# Interface chemistry of a helical minibinder against frataxin

A surface that mixes exposed aromatic and aliphatic side chains with charged ones poses a double problem: a binder must cover the nonpolar patches without stranding polar groups away from water. The site on frataxin from *Anaeramoeba flamelloides* was of this kind, spread over helices, strands and loops. The starting design, an 89-residue minibinder, met it with two helices.

Target sequence: MKATSREIFSTPTEEPLTSQSNNFSEIERESFSKEMITEEYQPIYSEDRHTLVNFSQLAEKKLKELLTYLRQFEDDFISYDENYETFLEKGLLSIFFSLKGNYIINKHSGTQKIWFVSPLSGNDTFFYDCKVSNWINSEGQNLDQRLENELEIIIGKH

Starting binder sequence: SKKEEFKKELKKIKRKEHKLYFKLKEFLDGIQEEVQEVFEEKEEGELSEEEAEEALEELIEELEEGMADFYQALAKIQQEHQKVLRKYQ

Folding the sequences together gives this model.
């Protein structure tokens, strides 16, 4: 008998959540799930598949670039927080600070955006702008610069 | 000391998140293996196009439920994390 997802992800001290997982909206969860299946399920319409692959490749490249930056400066982050940790798995980049909270930066093929969840500034979304060849939010901020600025604030290097 | 107690509590939070992400990886790998099997069975003629689509839709439902449960579990850990930070301000 196959274990249910509730059994897989439950914790021993779990309390019922009444409604307020505000960092992870239902839209984010649904779209993330469909991204996983859509990439493996290949419809006949090749142009839609090519568009999805281009987004997925650009987003994955960006997440890998961010991971490289995070690892390049790992010593600075570990000096601030000995429990610092980062990883990238299946389009989800996690940046853990035991002293501040967790960043989640993940690709979202359903909307063709990168989601940005910050313990410092909250939620934001970034889209790829071909004219500037970079990921920007609705205010025109670059994802790279946004993350770098916040990390400098966290470790005190303003 | 209080500082050592704080560090111990933070390490507990880190271990909880690490275990949860490891479970997510195992869950997603399992879903991906099942999706791959559906494609292989379709290509080998063991499943019709319609049967493969039905199997993929069931896997999508399983994936959506799993992701919802994962985010709920993560939110609980993040709430616990903030409680620890407030306790040791």
């Amino acid at each position: 008998m196959k274990a249910t997802s509730r059994e897989i992800f439950s914790t021993p001290t779990e309390e019922p959540l009444t409604s307020q997982s505000n960092n992870f909206s239902e839209i984010e969860r649904e779209s993330f799930s469909k991204e996983m299946i859509t990439e493996e399920y290949q419809p006949i319409y090749s142009e839609d598949r090519h568009t999805l692959v281009n987004f997925s490749q650009l987003a994955e490249k960006k997440l890998k670039e961010l991971l490289t930056y995070l690892r390049q400066f790992e010593d600075d982050f570990i000096s601030y927080d000995e429990n610092y940790e980062t990883f990238l798995e299946k389009g989800l980049l996690s940046i853990f600070f035991s002293l501040k909270g967790n960043y989640i930066i993940n690709k979202h093929s359903g909307t063709q955006k990168i989601w940005f969840v910050s313990p410092l500034s909250g939620n934001d979304t970034f889209f790829y702008d071909c004219k500037v060849s970079n990921w920007i939010n609705s205010e025109g901020q670059n994802l790279d610069q946004r993350l770098e600025n916040e990390l400098e604030i966290i470790i005190g290097k303003h | 000391s209080k500082k050592e107690e704080f560090k111990k509590e933070l390490k507990k939070i880190k271990r909880k998140e690490h275990k949860l992400y490891f479970k997510l990886k195992e869950f997603l790998d399992g879903i991906q293996e099942e999706v791959q099997e559906v494609f292989e069975e379709k290509e080998e003629g063991e499943l019709s196009e319609e049967e493969a689509e039905e199997a993929l839709e069931e896997l999508i439902e399983e994936l959506e439920e799993g992701m919802a449960d994962f985010y709920q579990a993560l939110a609980k850990i993040q709430q616990e994390h903030q409680k620890v930070l407030r306790k040791y301000q």

All structures and changes in binding described here were predicted by computation, and none was measured. Each trial introduced mutations into the reference, meaning the best design up to that point, and was compared with it.

## Contacts with the target's helices and loops

Trial 1 combined L63T/Q78W on binder helix 2, where L63 lay against target S33 and I37, and Q78 only grazed target F24 and N102. Predicted affinity decreased, and the pair was discarded. The variant could not be placed reliably on the target. Either the loss of nonpolar surface at position 63 or the bulk of tryptophan could have been responsible.

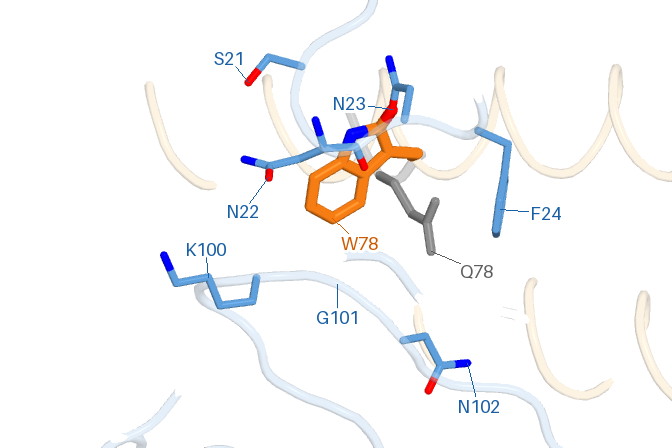
Q78W near target F24 and N102, with the old side chain in gray, the new one in orange and target residues in blue. In every panel, a dashed line is a polar contact in that particular model; the description keeps to bonds found in a majority of the models.

In trial 2, F6D replaced a helix 1 phenylalanine that rested on target L99. The mutation was predicted to destabilize the complex, so F6 stayed. No dependable binding geometry emerged, but a short, charged aspartate would presumably be a poor partner for leucine.

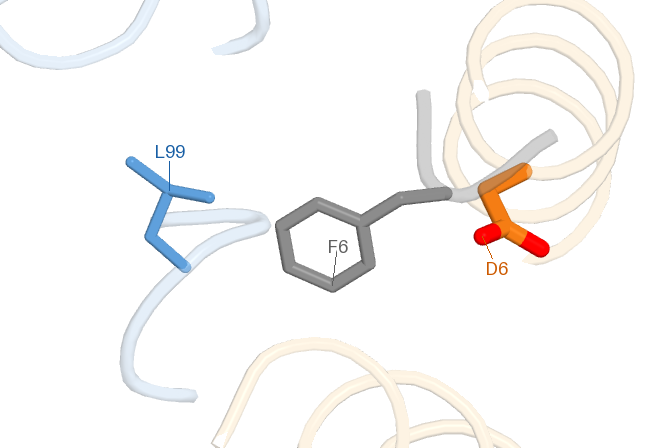
F6D beside target L99.

Trial 3 tested D29E, lengthening an acidic helix 1 residue that sat near the like charge of target E89. The mutation was predicted to be tolerated, and the reference was unchanged. Glutamate made no persistent target contact, while binder L63 lost its contact with target I37. Any relief of repulsion may have been small or offset.

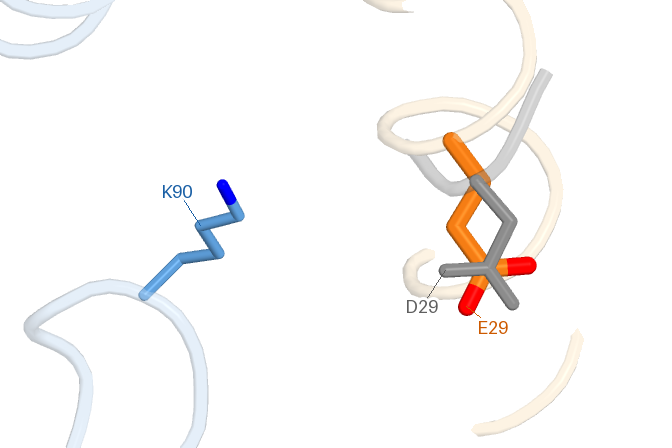
D29E with target K90.

In trial 4, L10H altered a helix 1 leucine that touched target loop residue S98. The modelled interface deteriorated, and leucine was retained. The variant's placement was too uncertain to assign contacts, although a polar, rigid imidazole may have fitted poorly where leucine had been.

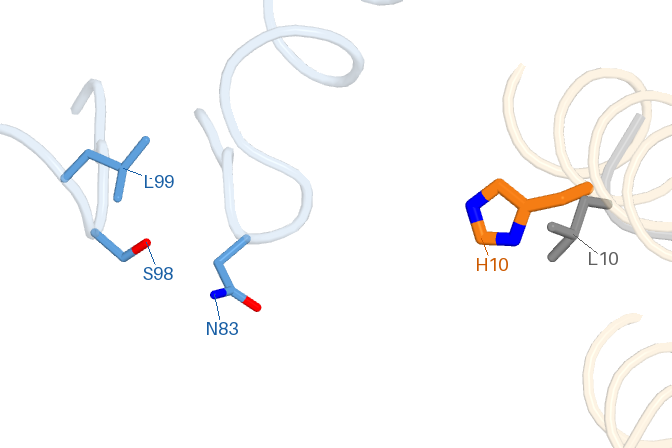
L10H among target N83, S98 and L99.

Trial 5 introduced L28T on helix 1, where leucine contacted target M36 and K90. Predicted affinity increased, and the variant became the reference. Threonine kept the M36 contact but not that with K90, and a distant salt bridge appeared between binder K83 and target E15. A smaller, partly polar residue may have suited this border between methionine and charged side chains.

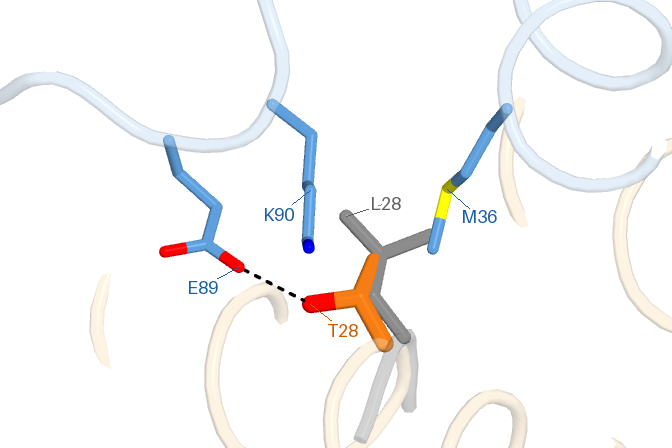
L28T near target M36, E89 and K90.

In trial 6, H81Q changed a helix 2 histidine that nestled against target F96, S98 and G101 and hydrogen-bonded to the S98 backbone. The mutation was predicted to be severely damaging and was dropped. No reliable bound arrangement was found. Glutamine can also form hydrogen bonds, which suggested that the shape and packing of the ring mattered.

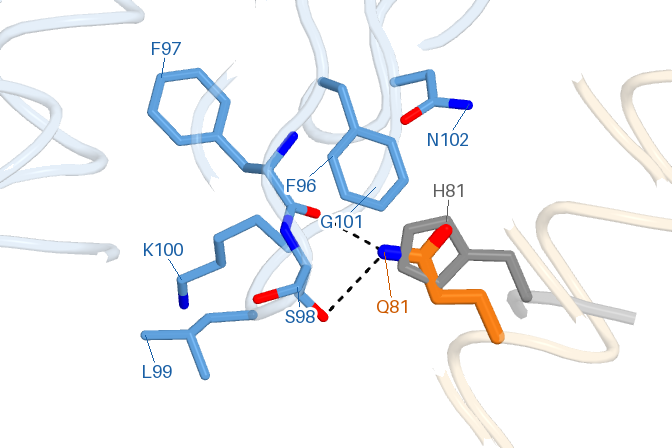
H81Q alongside target F96, S98 and G101.

Trial 7, F39Y, added a hydroxyl to a helix 1 ring that leaned on target Y41. The modelled interface improved, and F39Y joined L28T in the reference. The tyrosine lost the Y41 contact and only brushed target I37 and T38. Binder K25 and T28 gained contacts with target E89 and K90, respectively, while binder E64 left target S33. These scattered changes did not clearly explain the gain.

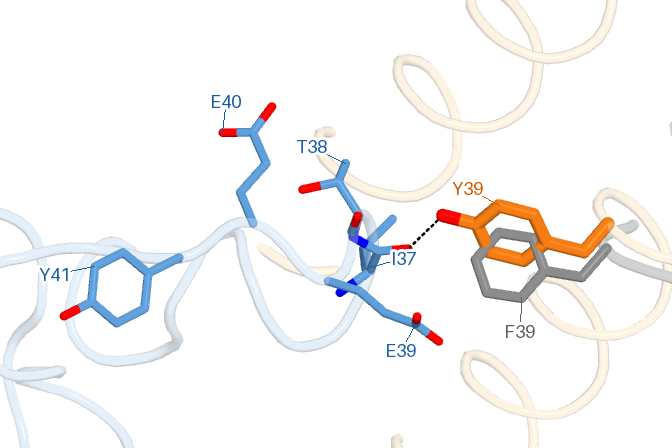
F39Y near target I37, T38 and Y41.

## The strand face and its surroundings

In trial 8, Y21E replaced a helix 1 tyrosine that lay across target F87 and S94 and hydrogen-bonded to S94 and N102. The mutation was expected to reduce affinity and was not kept. Glutamate still touched F87 and bonded to S94, but no longer to N102. Binder F70 lost target L92, while binder L74 gained target F24. A carboxylate probably covered this partly nonpolar face less well than a ring.

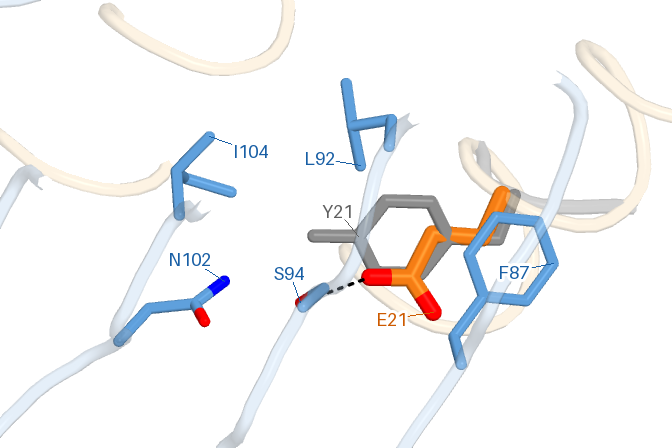
Y21E facing target F87, S94 and N102.

Trial 9 made the isomeric exchange I60L on helix 2, where isoleucine contacted target K34 and I37. Predicted affinity decreased sharply, so I60 remained. The variant had no trustworthy placement, leaving no contacts to explain so large an effect. Packing against this target helix may have depended on where the side chain branched.

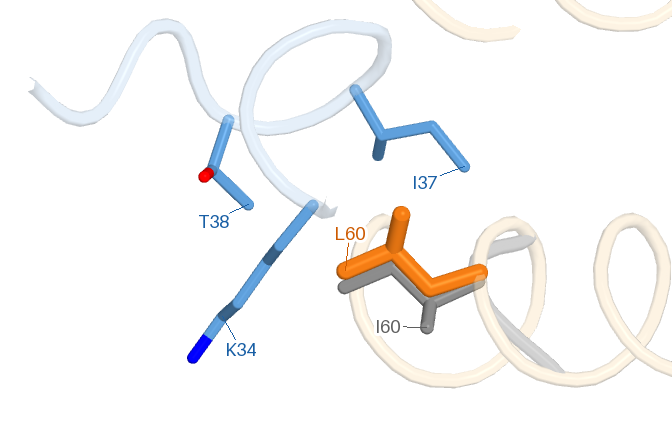
I60L laid onto the earlier design's pose, with target K34, I37 and T38.

Trial 10 paired L10I/Y21E, changing the leucine next to target S98 and the tyrosine that engaged target F87, S94 and N102. The pair was predicted to destabilize the complex greatly and was rejected. Its binding geometry was unresolved. Because Y21E alone had cost less against the same reference, L10I probably added to the penalty, at least in this combination.

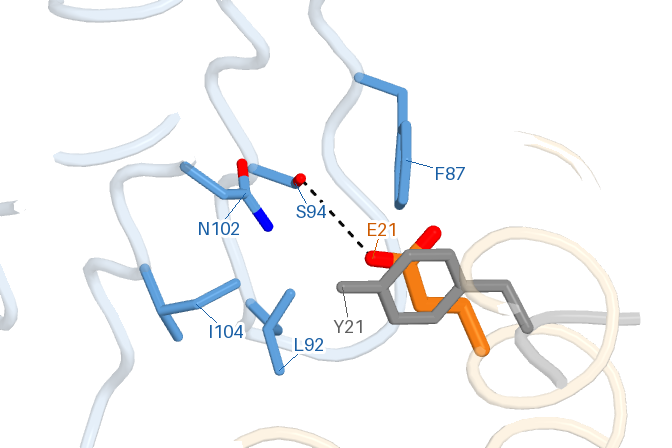
Y21E, one mutation of the pair, with target F87, S94 and N102.

In trial 11, E26D shortened a helix 1 glutamate that had no lasting contact with the target. Predicted affinity was essentially unchanged, and the reference stood. Aspartate likewise found no partner, consistent with a position outside the interface.

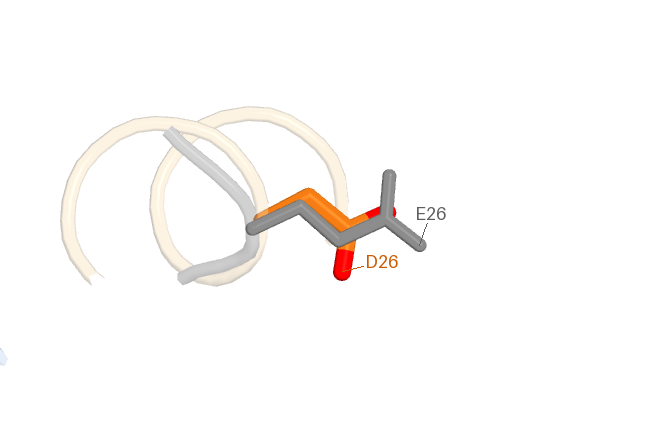
E26D, with no target residue close enough to be drawn.

Trial 12, Y21F, removed the hydroxyl through which binder Y21 bonded to target S94 and N102, leaving the ring that met target F87. The mutation was predicted to be tolerated but was not adopted. Phenylalanine contacted target F87, L92 and S94. Among other shifts, binder D29 formed a salt bridge with target K90, and binder E64 approached the like charge of target E30. Together with Y21E, this suggested that the ring mattered more than its hydrogen bonds.

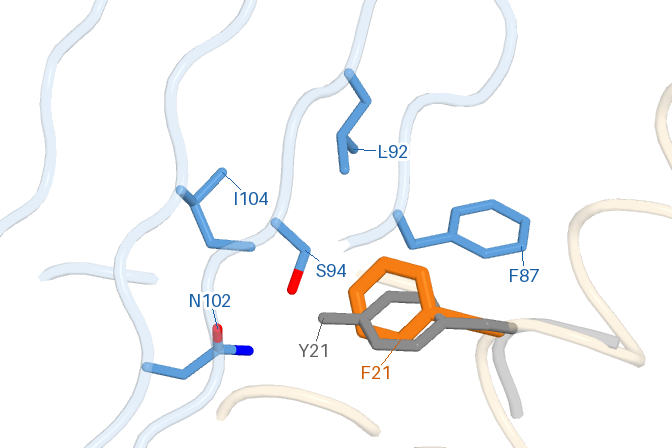
Y21F facing target F87, L92 and S94.

## Aromatic patches on the target's helices, and the periphery

In trial 13, L20W enlarged a helix 1 leucine that sat against target F9. The modelled interface deteriorated, and L20 was kept. The binder shifted, leaving tryptophan in only marginal contact with target F87. Binder K23 lost target I8 and F9, and binder L24 also lost F9, although binder K25 gained a salt bridge with target E89. The indole was probably too large for the cluster around F9.

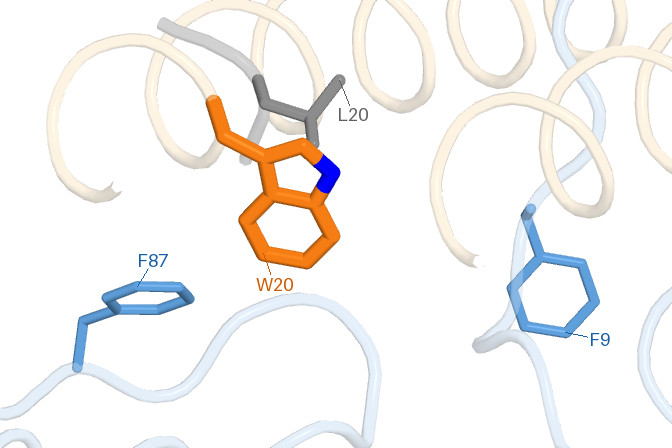
L20W with target F9 and F87.

Trial 14 combined E62K/Q78M on helix 2. In the reference, binder E62 formed a salt bridge with target K2, and binder Q78 rested on target F24. The pair was predicted to be advantageous and was carried forward. The lysine had no stable target partner, whereas methionine reached target F24, N102 and I104. Binder L74 and K76 gained target F24 and T13, respectively, and binder Y21 lost its hydrogen bond to target N102. A flexible, nonpolar chain filling this patch was a plausible explanation, but neither mutation was tested alone.

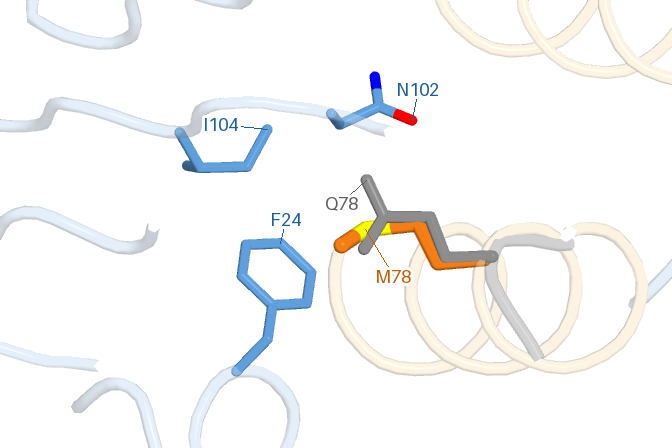
Q78M among target F24, N102 and I104.

In trial 15, Q36N shortened a helix 1 glutamine that lacked a consistent target contact. The modelled interface neither improved nor deteriorated appreciably, and the mutation was left out. Asparagine also stayed unengaged, which probably explained the tolerance. Elsewhere, binder I60 gained target K34 and binder L63 lost target S33.

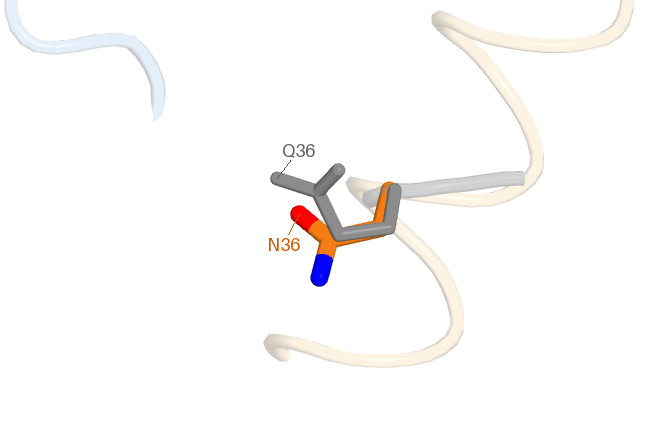
Q36N, with no target residue near enough to be shown.

## The assembled interface

The best design carried L28T/F39Y/E62K/Q78M. Its interface was modelled with confidence, and its predicted affinity was far above that of the starting design.

Final binder sequence: SKKEEFKKELKKIKRKEHKLYFKLKEFTDGIQEEVQEVYEEKEEGELSEEEAEEALEELIEKLEEGMADFYQALAKIMQEHQKVLRKYQ

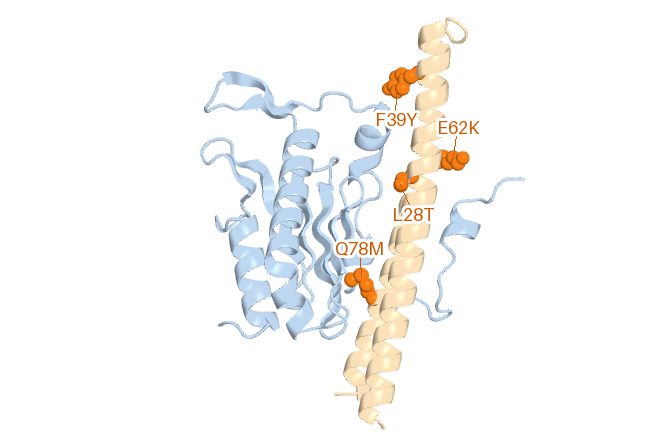
The whole final complex, with the target in pale blue, the binder in pale orange and side chains that differ from the start as orange spheres.

On binder helix 1, the predictions favored nonpolar side chains of fitting size: F6 and L10 against target L99 and S98, and L20, accompanied by L24 and F27, around target F9. They favored an aromatic ring, either tyrosine or phenylalanine, at binder position 21 over target F87 and S94. Threonine was preferred at position 28, where it finally touched target M36 and hydrogen-bonded to target E89. Tyrosine was preferred at position 39, for unclear reasons.

On helix 2, the predictions favored binder I60 against target I37 and binder H81 against target F96 and the S98 backbone. Methionine at position 78, beside target F24 and I104, was favored in combination with binder K62.

The predictions argued against acidic replacements for the rings at binder positions 6 and 21, histidine at position 10 and tryptophan's bulk at position 20. Conservative mutations made little difference at the loosely engaged positions 26, 29 and 36. The seemingly mild I60L and H81Q, however, were among the most damaging to predicted affinity, so chemical similarity alone was a poor guide at those packed positions.